The target was 8-oxo-dGTP diphosphatase from Bacillota.

Target sequence: MKLVAAAIIISHGKVLIAQRAQGLRLAGKWEFPGGKVEPGETPEECLKREIREELGIEIAVDGFFGESVYHYDIGPIRLLAYKASWTGGDLRLTEHEQIKWVKPEELDDYDFSPADLPFIEKLKKEAL

Starting minibinder sequence: MLTDEELEDLHERGFKVIRRELRRRGLGRIRARLAEFGAAYERFRASNIRSRAAFLAFFREQYRLLVLRQ

This is the structural model for those sequences.
Amino acid sequence: MKLVAAAIIISHGKVLIAQRAQGLRLAGKWEFPGGKVEPGETPEECLKREIREELGIEIAVDGFFGESVYHYDIGPIRLLAYKASWTGGDLRLTEHEQIKWVKPEELDDYDFSPADLPFIEKLKKEAL
Amino acid sequence: MLTDEELEDLHERGFKVIRRELRRRGLGRIRARLAEFGAAYERFRASNIRSRAAFLAFFREQYRLLVLRQ
């Protein structure tokens, strides 16, 4: 089972969402940014590495948010979501098609990948 | 013989390698070239050839076309 970490990056009452790049599975779907946890690293280490690579920023991982297990046709994934804060660097787009800062009530306007959907419902219920 | 998960893992690794090299070399049209790699990967996947050696040959050709020829 593939282990994936996602960062729910919160700033000024908004969360950062990202649109998957052309050339990957689920191209054009929206997600919380992150990536595959590699052997020998923790989910927190994974997120700091992936967010630096993908977005050019430094984050602090503030706490576990939730887990999603989803069965895609190519195999299951286990997605671990963490709340995070932007602590440094200049935000830039390197991999994703788009990024957006959105309020929780706006999340339904975006076509999210299935594994991310449980986090959407939780975010809409929680104050940021 | 590669599983679907193993083949997709190789695809994602290949995507990252090509992206990194396009950026390092300062080449344009990065999103379009990555989309071309994705399309080529889907054709390779559809061939149903599931050896690691066949994927490596496929990847070397894509790297040549997308990174080295431009």

All structures and binding outcomes here are model predictions, and experiments might show otherwise.

## Variant 1: position 68

The first substitution was leucine 68 to proline, at a site in binder helix 3 with no stable target contact. Engagement was predicted to be preserved, and the starting design remained the template. Pro68 also lacked stable contacts. Elsewhere, binder Glu12 gained a salt bridge to target Arg20 and binder Arg31 met target Glu97, without evident benefit.

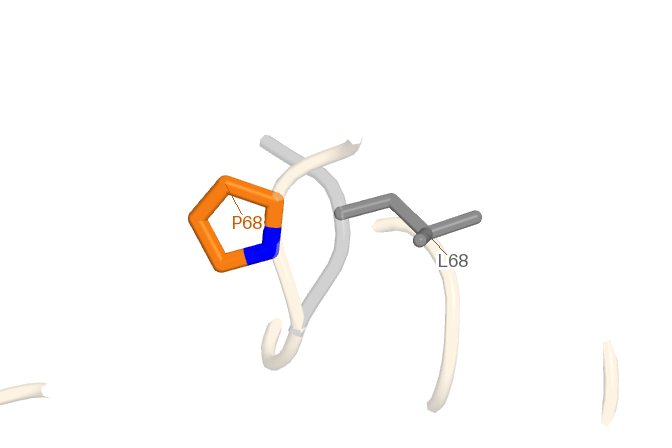
Leucine 68 to proline, with the old binder superposed on the new pose, the old side chain gray and the new one orange; target residues, blue in close-ups, are too distant to appear. The close-ups each come from a single predicted structure, whose polar contacts are dashed; the discussion ignores those that don't recur across predictions.

## Variant 2: positions 4 and 5

In binder helix 1, aspartate 4 to leucine and glutamate 5 to lysine replaced residues lying against target Ile74 and Gly75, respectively. Once both were introduced, the modelled interaction weakened, and the template was kept. No reliable binding geometry emerged, and neither substitution could be blamed individually.

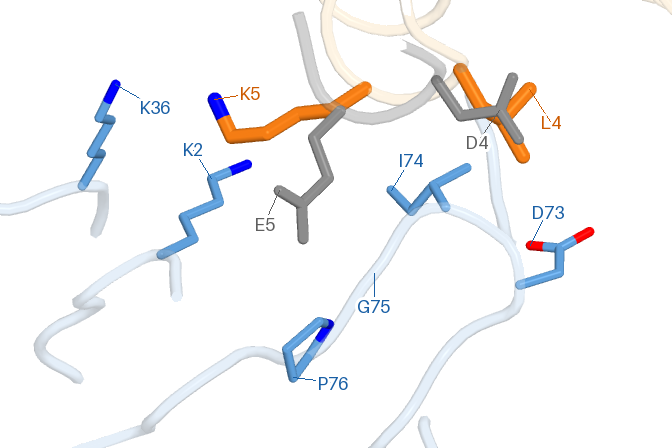
Aspartate 4 to leucine and glutamate 5 to lysine, with target Lys2, Lys36, Ile74 and Gly75.

## Variant 3: positions 12 and 31

Glutamate 12 to tyrosine was paired with arginine 31 to glutamine. Binder Glu12 had formed a salt bridge with target Lys2, while Arg31, in binder helix 2, grazed target Leu93 and Glu97. Predicted binding worsened, and both substitutions were dropped. The binder's placement became uncertain, perhaps partly through loss of the charge pair with Lys2.

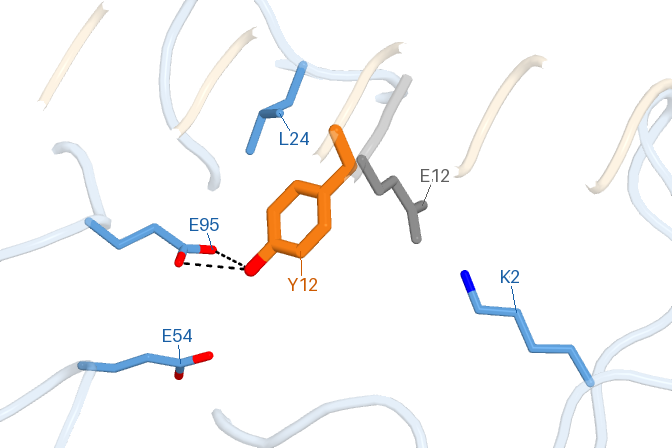
Glutamate 12 to tyrosine, with target Lys2, Leu24, Glu54 and Glu95.

## Variant 4: positions 15 and 16

Phenylalanine 15 to histidine accompanied lysine 16 to arginine in helix 1. Binder Phe15 had rested against target Gly23, Leu24 and Glu95, and binder Lys16 had paired with target Glu50. With these substitutions, predicted engagement was enhanced, and the variant became the template.

His15 retained the Gly23 and Leu24 contacts and hydrogen-bonded to the backbone of target Gln22, which a phenyl ring cannot do. Arg16 formed salt bridges with target Glu50, Glu53, Glu54 and Glu95. Binder Arg20 replaced binder Arg19 in a salt bridge to Glu95, binder Glu12 paired with target Arg20, and binder Arg31 met target Glu97. Better polar complementarity probably helped, although the two contributions were not separated.

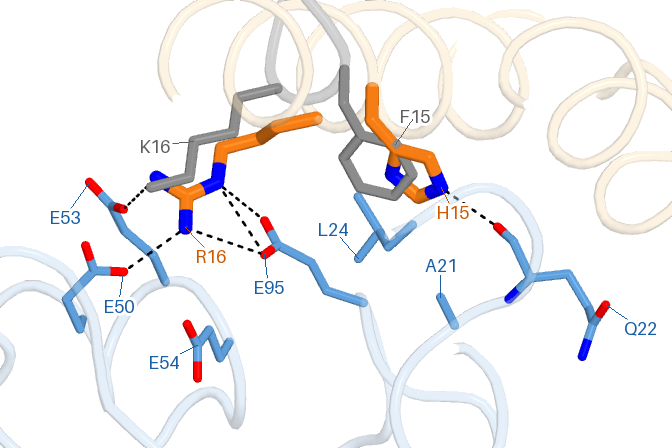
Phenylalanine 15 to histidine and lysine 16 to arginine, with target Gln22, Leu24, Glu50, Glu53, Glu54 and Glu95.

## Variant 5: position 19

Arginine 19 to phenylalanine replaced a helix 1 residue that hydrogen-bonded to the backbone of target Thr94 and leaned on target Glu95. Once it was introduced, the computed interaction weakened, so Arg19 stayed. Phe19 touched both residues without the hydrogen bond, and binder His15 lost its hold on target Gln22 and Gly23. Packing alone apparently did not satisfy this polar loop.

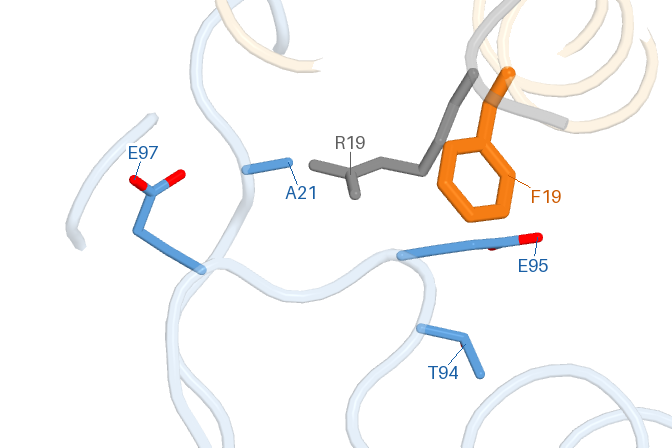
Arginine 19 to phenylalanine, with target Ala21, Thr94, Glu95 and Glu97.

## Variant 6: position 12

Glutamate 12 to tryptophan changed the binder residue that bridged target Lys2 and Arg20. Predicted binding worsened, and the template was unchanged. The binder could not be placed with confidence, plausibly because a bulky neutral ring cannot pair with basic side chains as a carboxylate does.

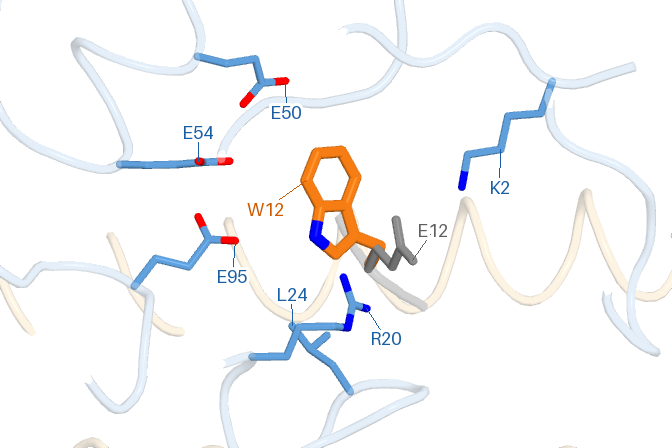
Glutamate 12 to tryptophan, with target Lys2, Arg20, Leu24 and Glu95.

## Variant 7: position 34

Leucine 34 to glutamine altered a helix 2 residue that brushed target Gln22 and Gly23. Engagement was predicted to be impaired, and Leu34 was retained. Gln34 made similarly marginal contacts, now including target Ala21, so the interface did not explain the loss.

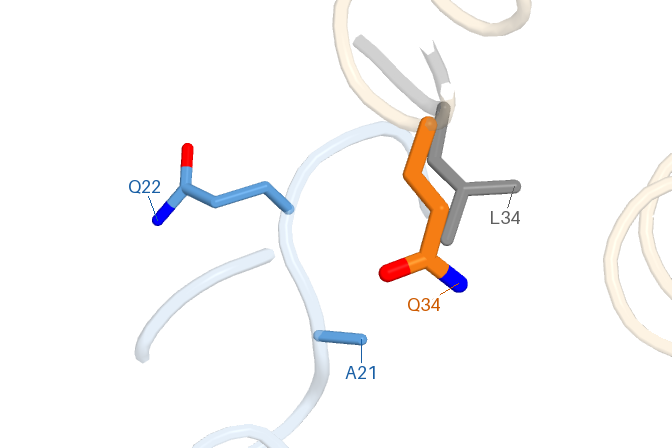
Leucine 34 to glutamine, with target Ala21 and Gln22.

## Variant 8: position 19

Arginine 19 to lysine involved the binder's contact with target Glu95 and the Thr94 backbone. Once lysine was introduced, the modelled interaction weakened, and the variant was set aside. No dependable pose was obtained. Together with the phenylalanine result, this suggested that arginine's reach and hydrogen-bonding geometry mattered beyond its charge.

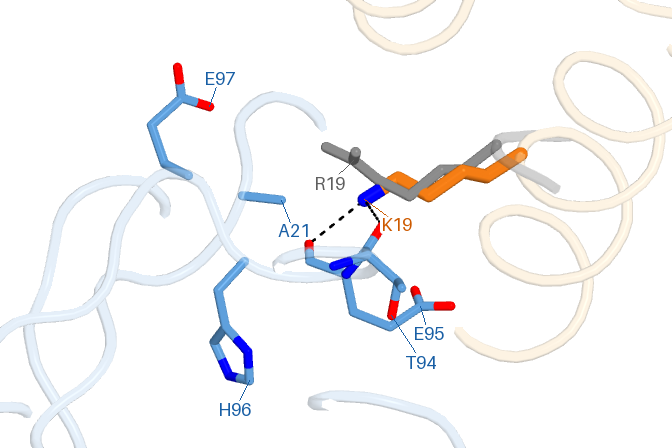
Arginine 19 to lysine, with target Thr94, Glu95, His96 and Glu97.

## Variant 9: position 14

Glycine 14 to alanine added a methyl group at a helix 1 site with no persistent target contact. Predicted binding improved, and the substitution entered the template. Ala14 made no persistent contact either. Because alanine favors helices more than glycine does, it may have steadied the helix carrying most of the interface.

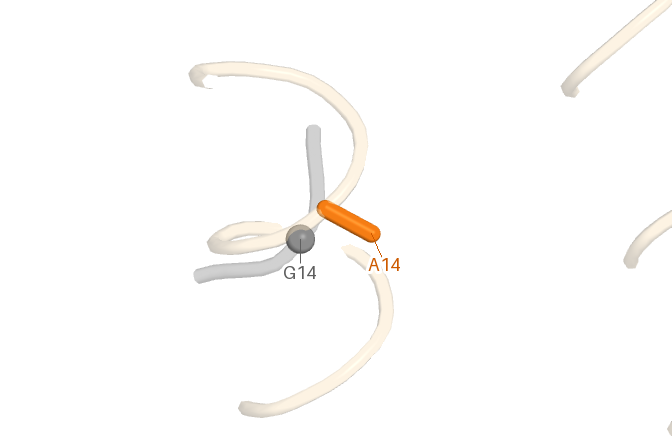
Glycine 14 to alanine, with no target residue near enough to be drawn.

## Variant 10: positions 9 and 12

Aspartate 9 to proline was combined with glutamate 12 to serine. Binder Asp9 had lightly touched target Lys36, and binder Glu12 had bridged target Lys2 and Arg20. Predicted engagement was severely impaired, and neither substitution was kept. The bound arrangement was unresolved. Proline may have distorted helix 1, and serine lacks glutamate's charge and reach; either could have contributed.

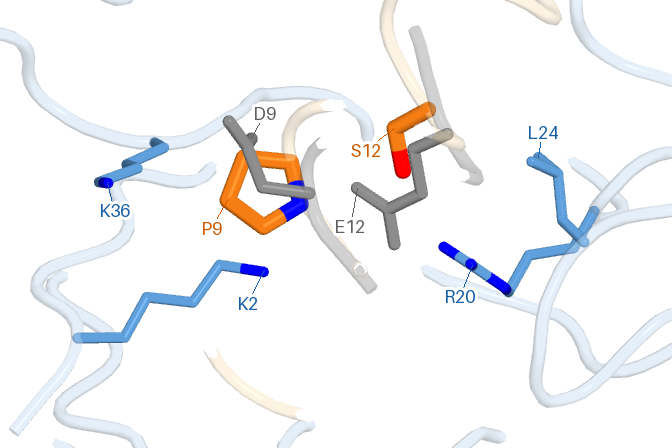
Aspartate 9 to proline and glutamate 12 to serine, with target Lys2, Arg20, Leu24 and Lys36.

## Variant 11: position 8

Glutamate 8 to asparagine replaced a helix 1 residue lying against target Arg25 and Ile74. Once it was introduced, the computed interaction strengthened, giving a new template. Asn8 kept only the Ile74 contact, while binder Asp9 gained a salt bridge to target Lys2. The shorter, neutral side chain may have let its acidic neighbor pair more readily.

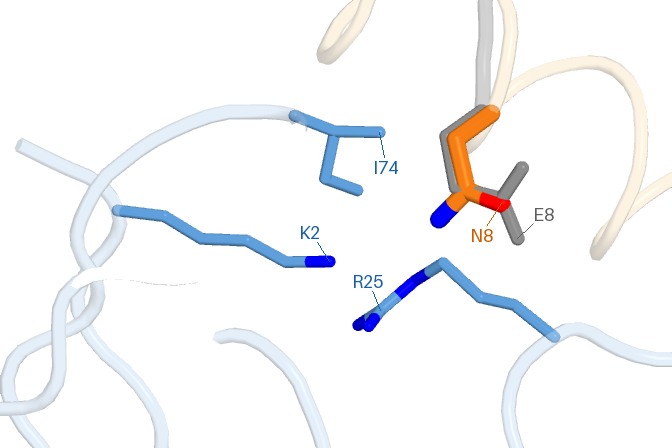
Glutamate 8 to asparagine, with target Lys2, Arg25 and Ile74.

## Variant 12: position 16

Arginine 16 to glutamine changed the binder's salt-bridge partner for target Glu50, Glu53, Glu54 and Glu95. Predicted binding worsened sharply, and the template stood. Although no trustworthy pose was available, the result suggested that this acidic cluster required a positive charge.

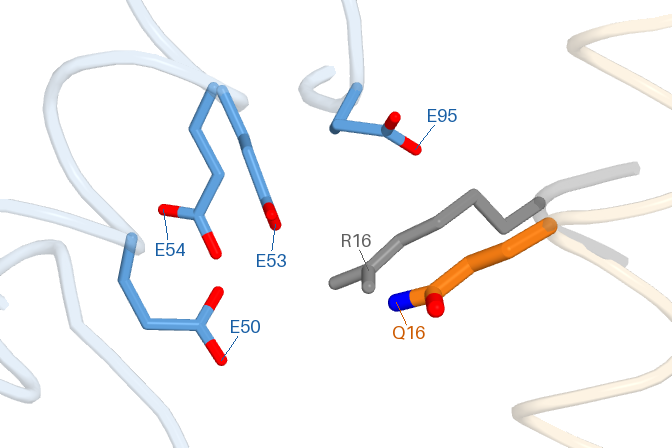
Arginine 16 to glutamine, with target Glu50, Glu53, Glu54 and Glu95.

## Variant 13: positions 4 and 16

Aspartate 4 to proline came with arginine 16 to lysine. Binder Asp4 had contacted target Ile74, and binder Arg16 the acidic cluster. With this pair, predicted engagement was enhanced, and both were carried forward.

Pro4 still lay against Ile74, and Lys16 kept salt bridges only to target Glu53 and Glu95. Binder Arg23 gained contact with target Thr94, while binder Arg20 lost a bridge to Glu53. Proline is often tolerated in a helix's first turn, and lysine preserved the positive charge, but neither could be credited alone.

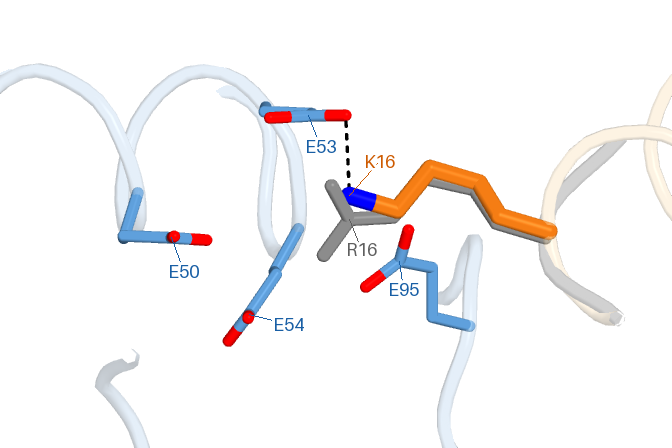
Arginine 16 to lysine, with target Glu50, Glu53, Glu54 and Glu95.

## Variant 14: position 61

Glutamate 61 to alanine affected a helix 3 site without lasting target contact. Once it was introduced, the modelled interaction persisted essentially unaltered, and the template was retained. Ala61 likewise stayed off the interface, and binder Arg23 lost its contact with target Thr94 at little apparent cost.

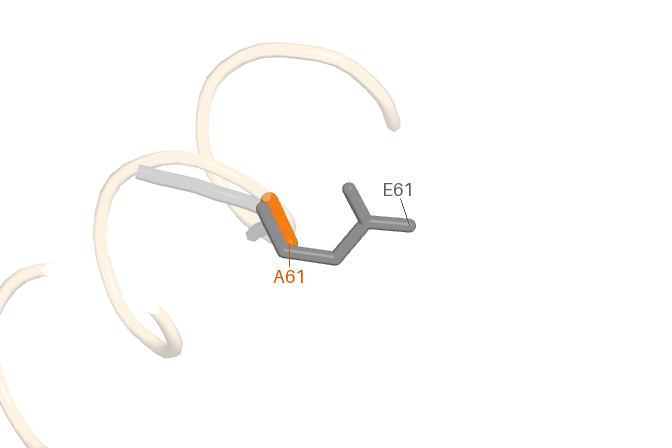
Glutamate 61 to alanine, with no target residue within drawing range.

## Variant 15: positions 12 and 15

Glutamate 12 to tyrosine was joined by histidine 15 to phenylalanine. Binder Glu12 had paired with target Arg20 and touched target Leu24; binder His15 had hydrogen-bonded to the target's Gln22 backbone and contacted its Gly23 and Leu24. Predicted binding worsened greatly, and both substitutions were discarded.

Tyr12 rested against target Leu24 and Glu95 and hydrogen-bonded to the latter, but the Arg20 bridge was gone. Phe15 kept the packing without the hydrogen bond, and binder Lys16 lost its contacts with target Glu53 and Glu95. These combined polar losses probably outweighed the new bond.

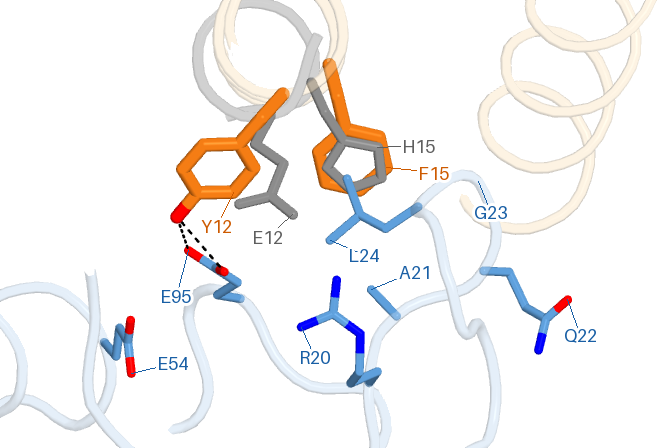
Glutamate 12 to tyrosine and histidine 15 to phenylalanine, with target Arg20, Gln22, Gly23, Leu24 and Glu95.

## Variant 16: position 37

Phenylalanine 37 to leucine changed a helix 2 residue with no consistent target contact. Engagement was predicted to be enhanced, and the substitution was adopted. Leu37 also lacked such contact, and binder Glu12 no longer touched target Leu24. The contacts did not explain the gain, though altered packing within the binder was one possibility.

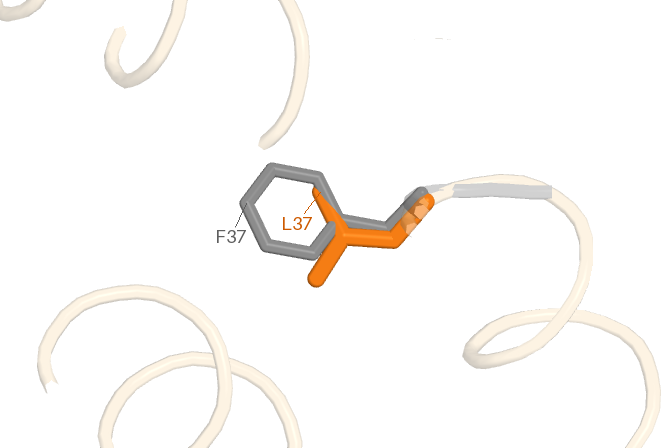
Phenylalanine 37 to leucine, with no target residue close enough to show.

## Final design and target preferences

Variant 16 was the best design overall, with a confidently modelled interface and far better predicted binding than the start. It carried Pro4, Asn8, Ala14, His15 and Leu37, with position 16 back at its original lysine.

Final sequence: MLTPEELNDLHERAHKVIRRELRRRGLGRIRARLAELGAAYERFRASNIRSRAAFLAFFREQYRLLVLRQ

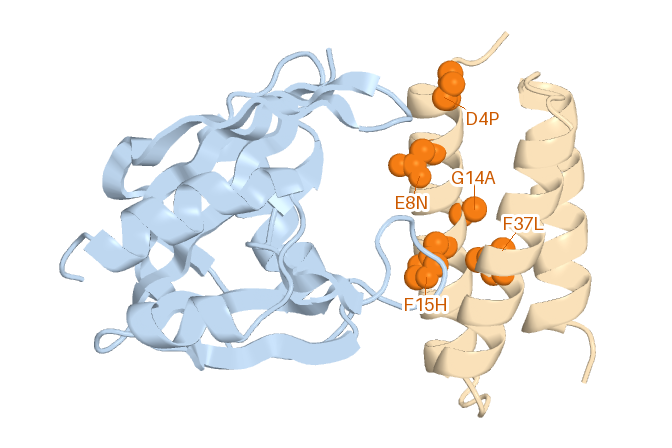
The final complex, with the target pale blue, the binder pale orange and side chains differing from the start as orange spheres.

The predictions favored an interface carried by binder helix 1, with charges matched to distinct target patches. Acidic binder residues served the basic patch: Asp9 paired with target Lys2 and Lys36, and Glu12 with target Arg20. The acidic patch around target Glu53 favored lysine or arginine at binder position 16, while binder Arg31 reached target Glu97 from helix 2.

The target's loops favored side chains able to hydrogen-bond to their backbone. Binder His11 and His15 engaged target Gly23 and Gln22, respectively, and binder Arg19 and Arg23 engaged target Thr94, although positions 11 and 23 were never varied. Compact, neutral Pro4 and Asn8 on the binder sat against target Ile74. Away from direct contact, alanine was preferred at binder position 14 and leucine at 37.

The predictions argued against replacing binder Glu12, since every variant that did so fared worse, though only tryptophan was tested alone. They also disfavored neutral glutamine at position 16, lysine or phenylalanine at 19, and glutamine at 34. Proline at 9, and leucine at 4 with lysine at 5, appeared unfavorable too, but only on the evidence of paired substitutions.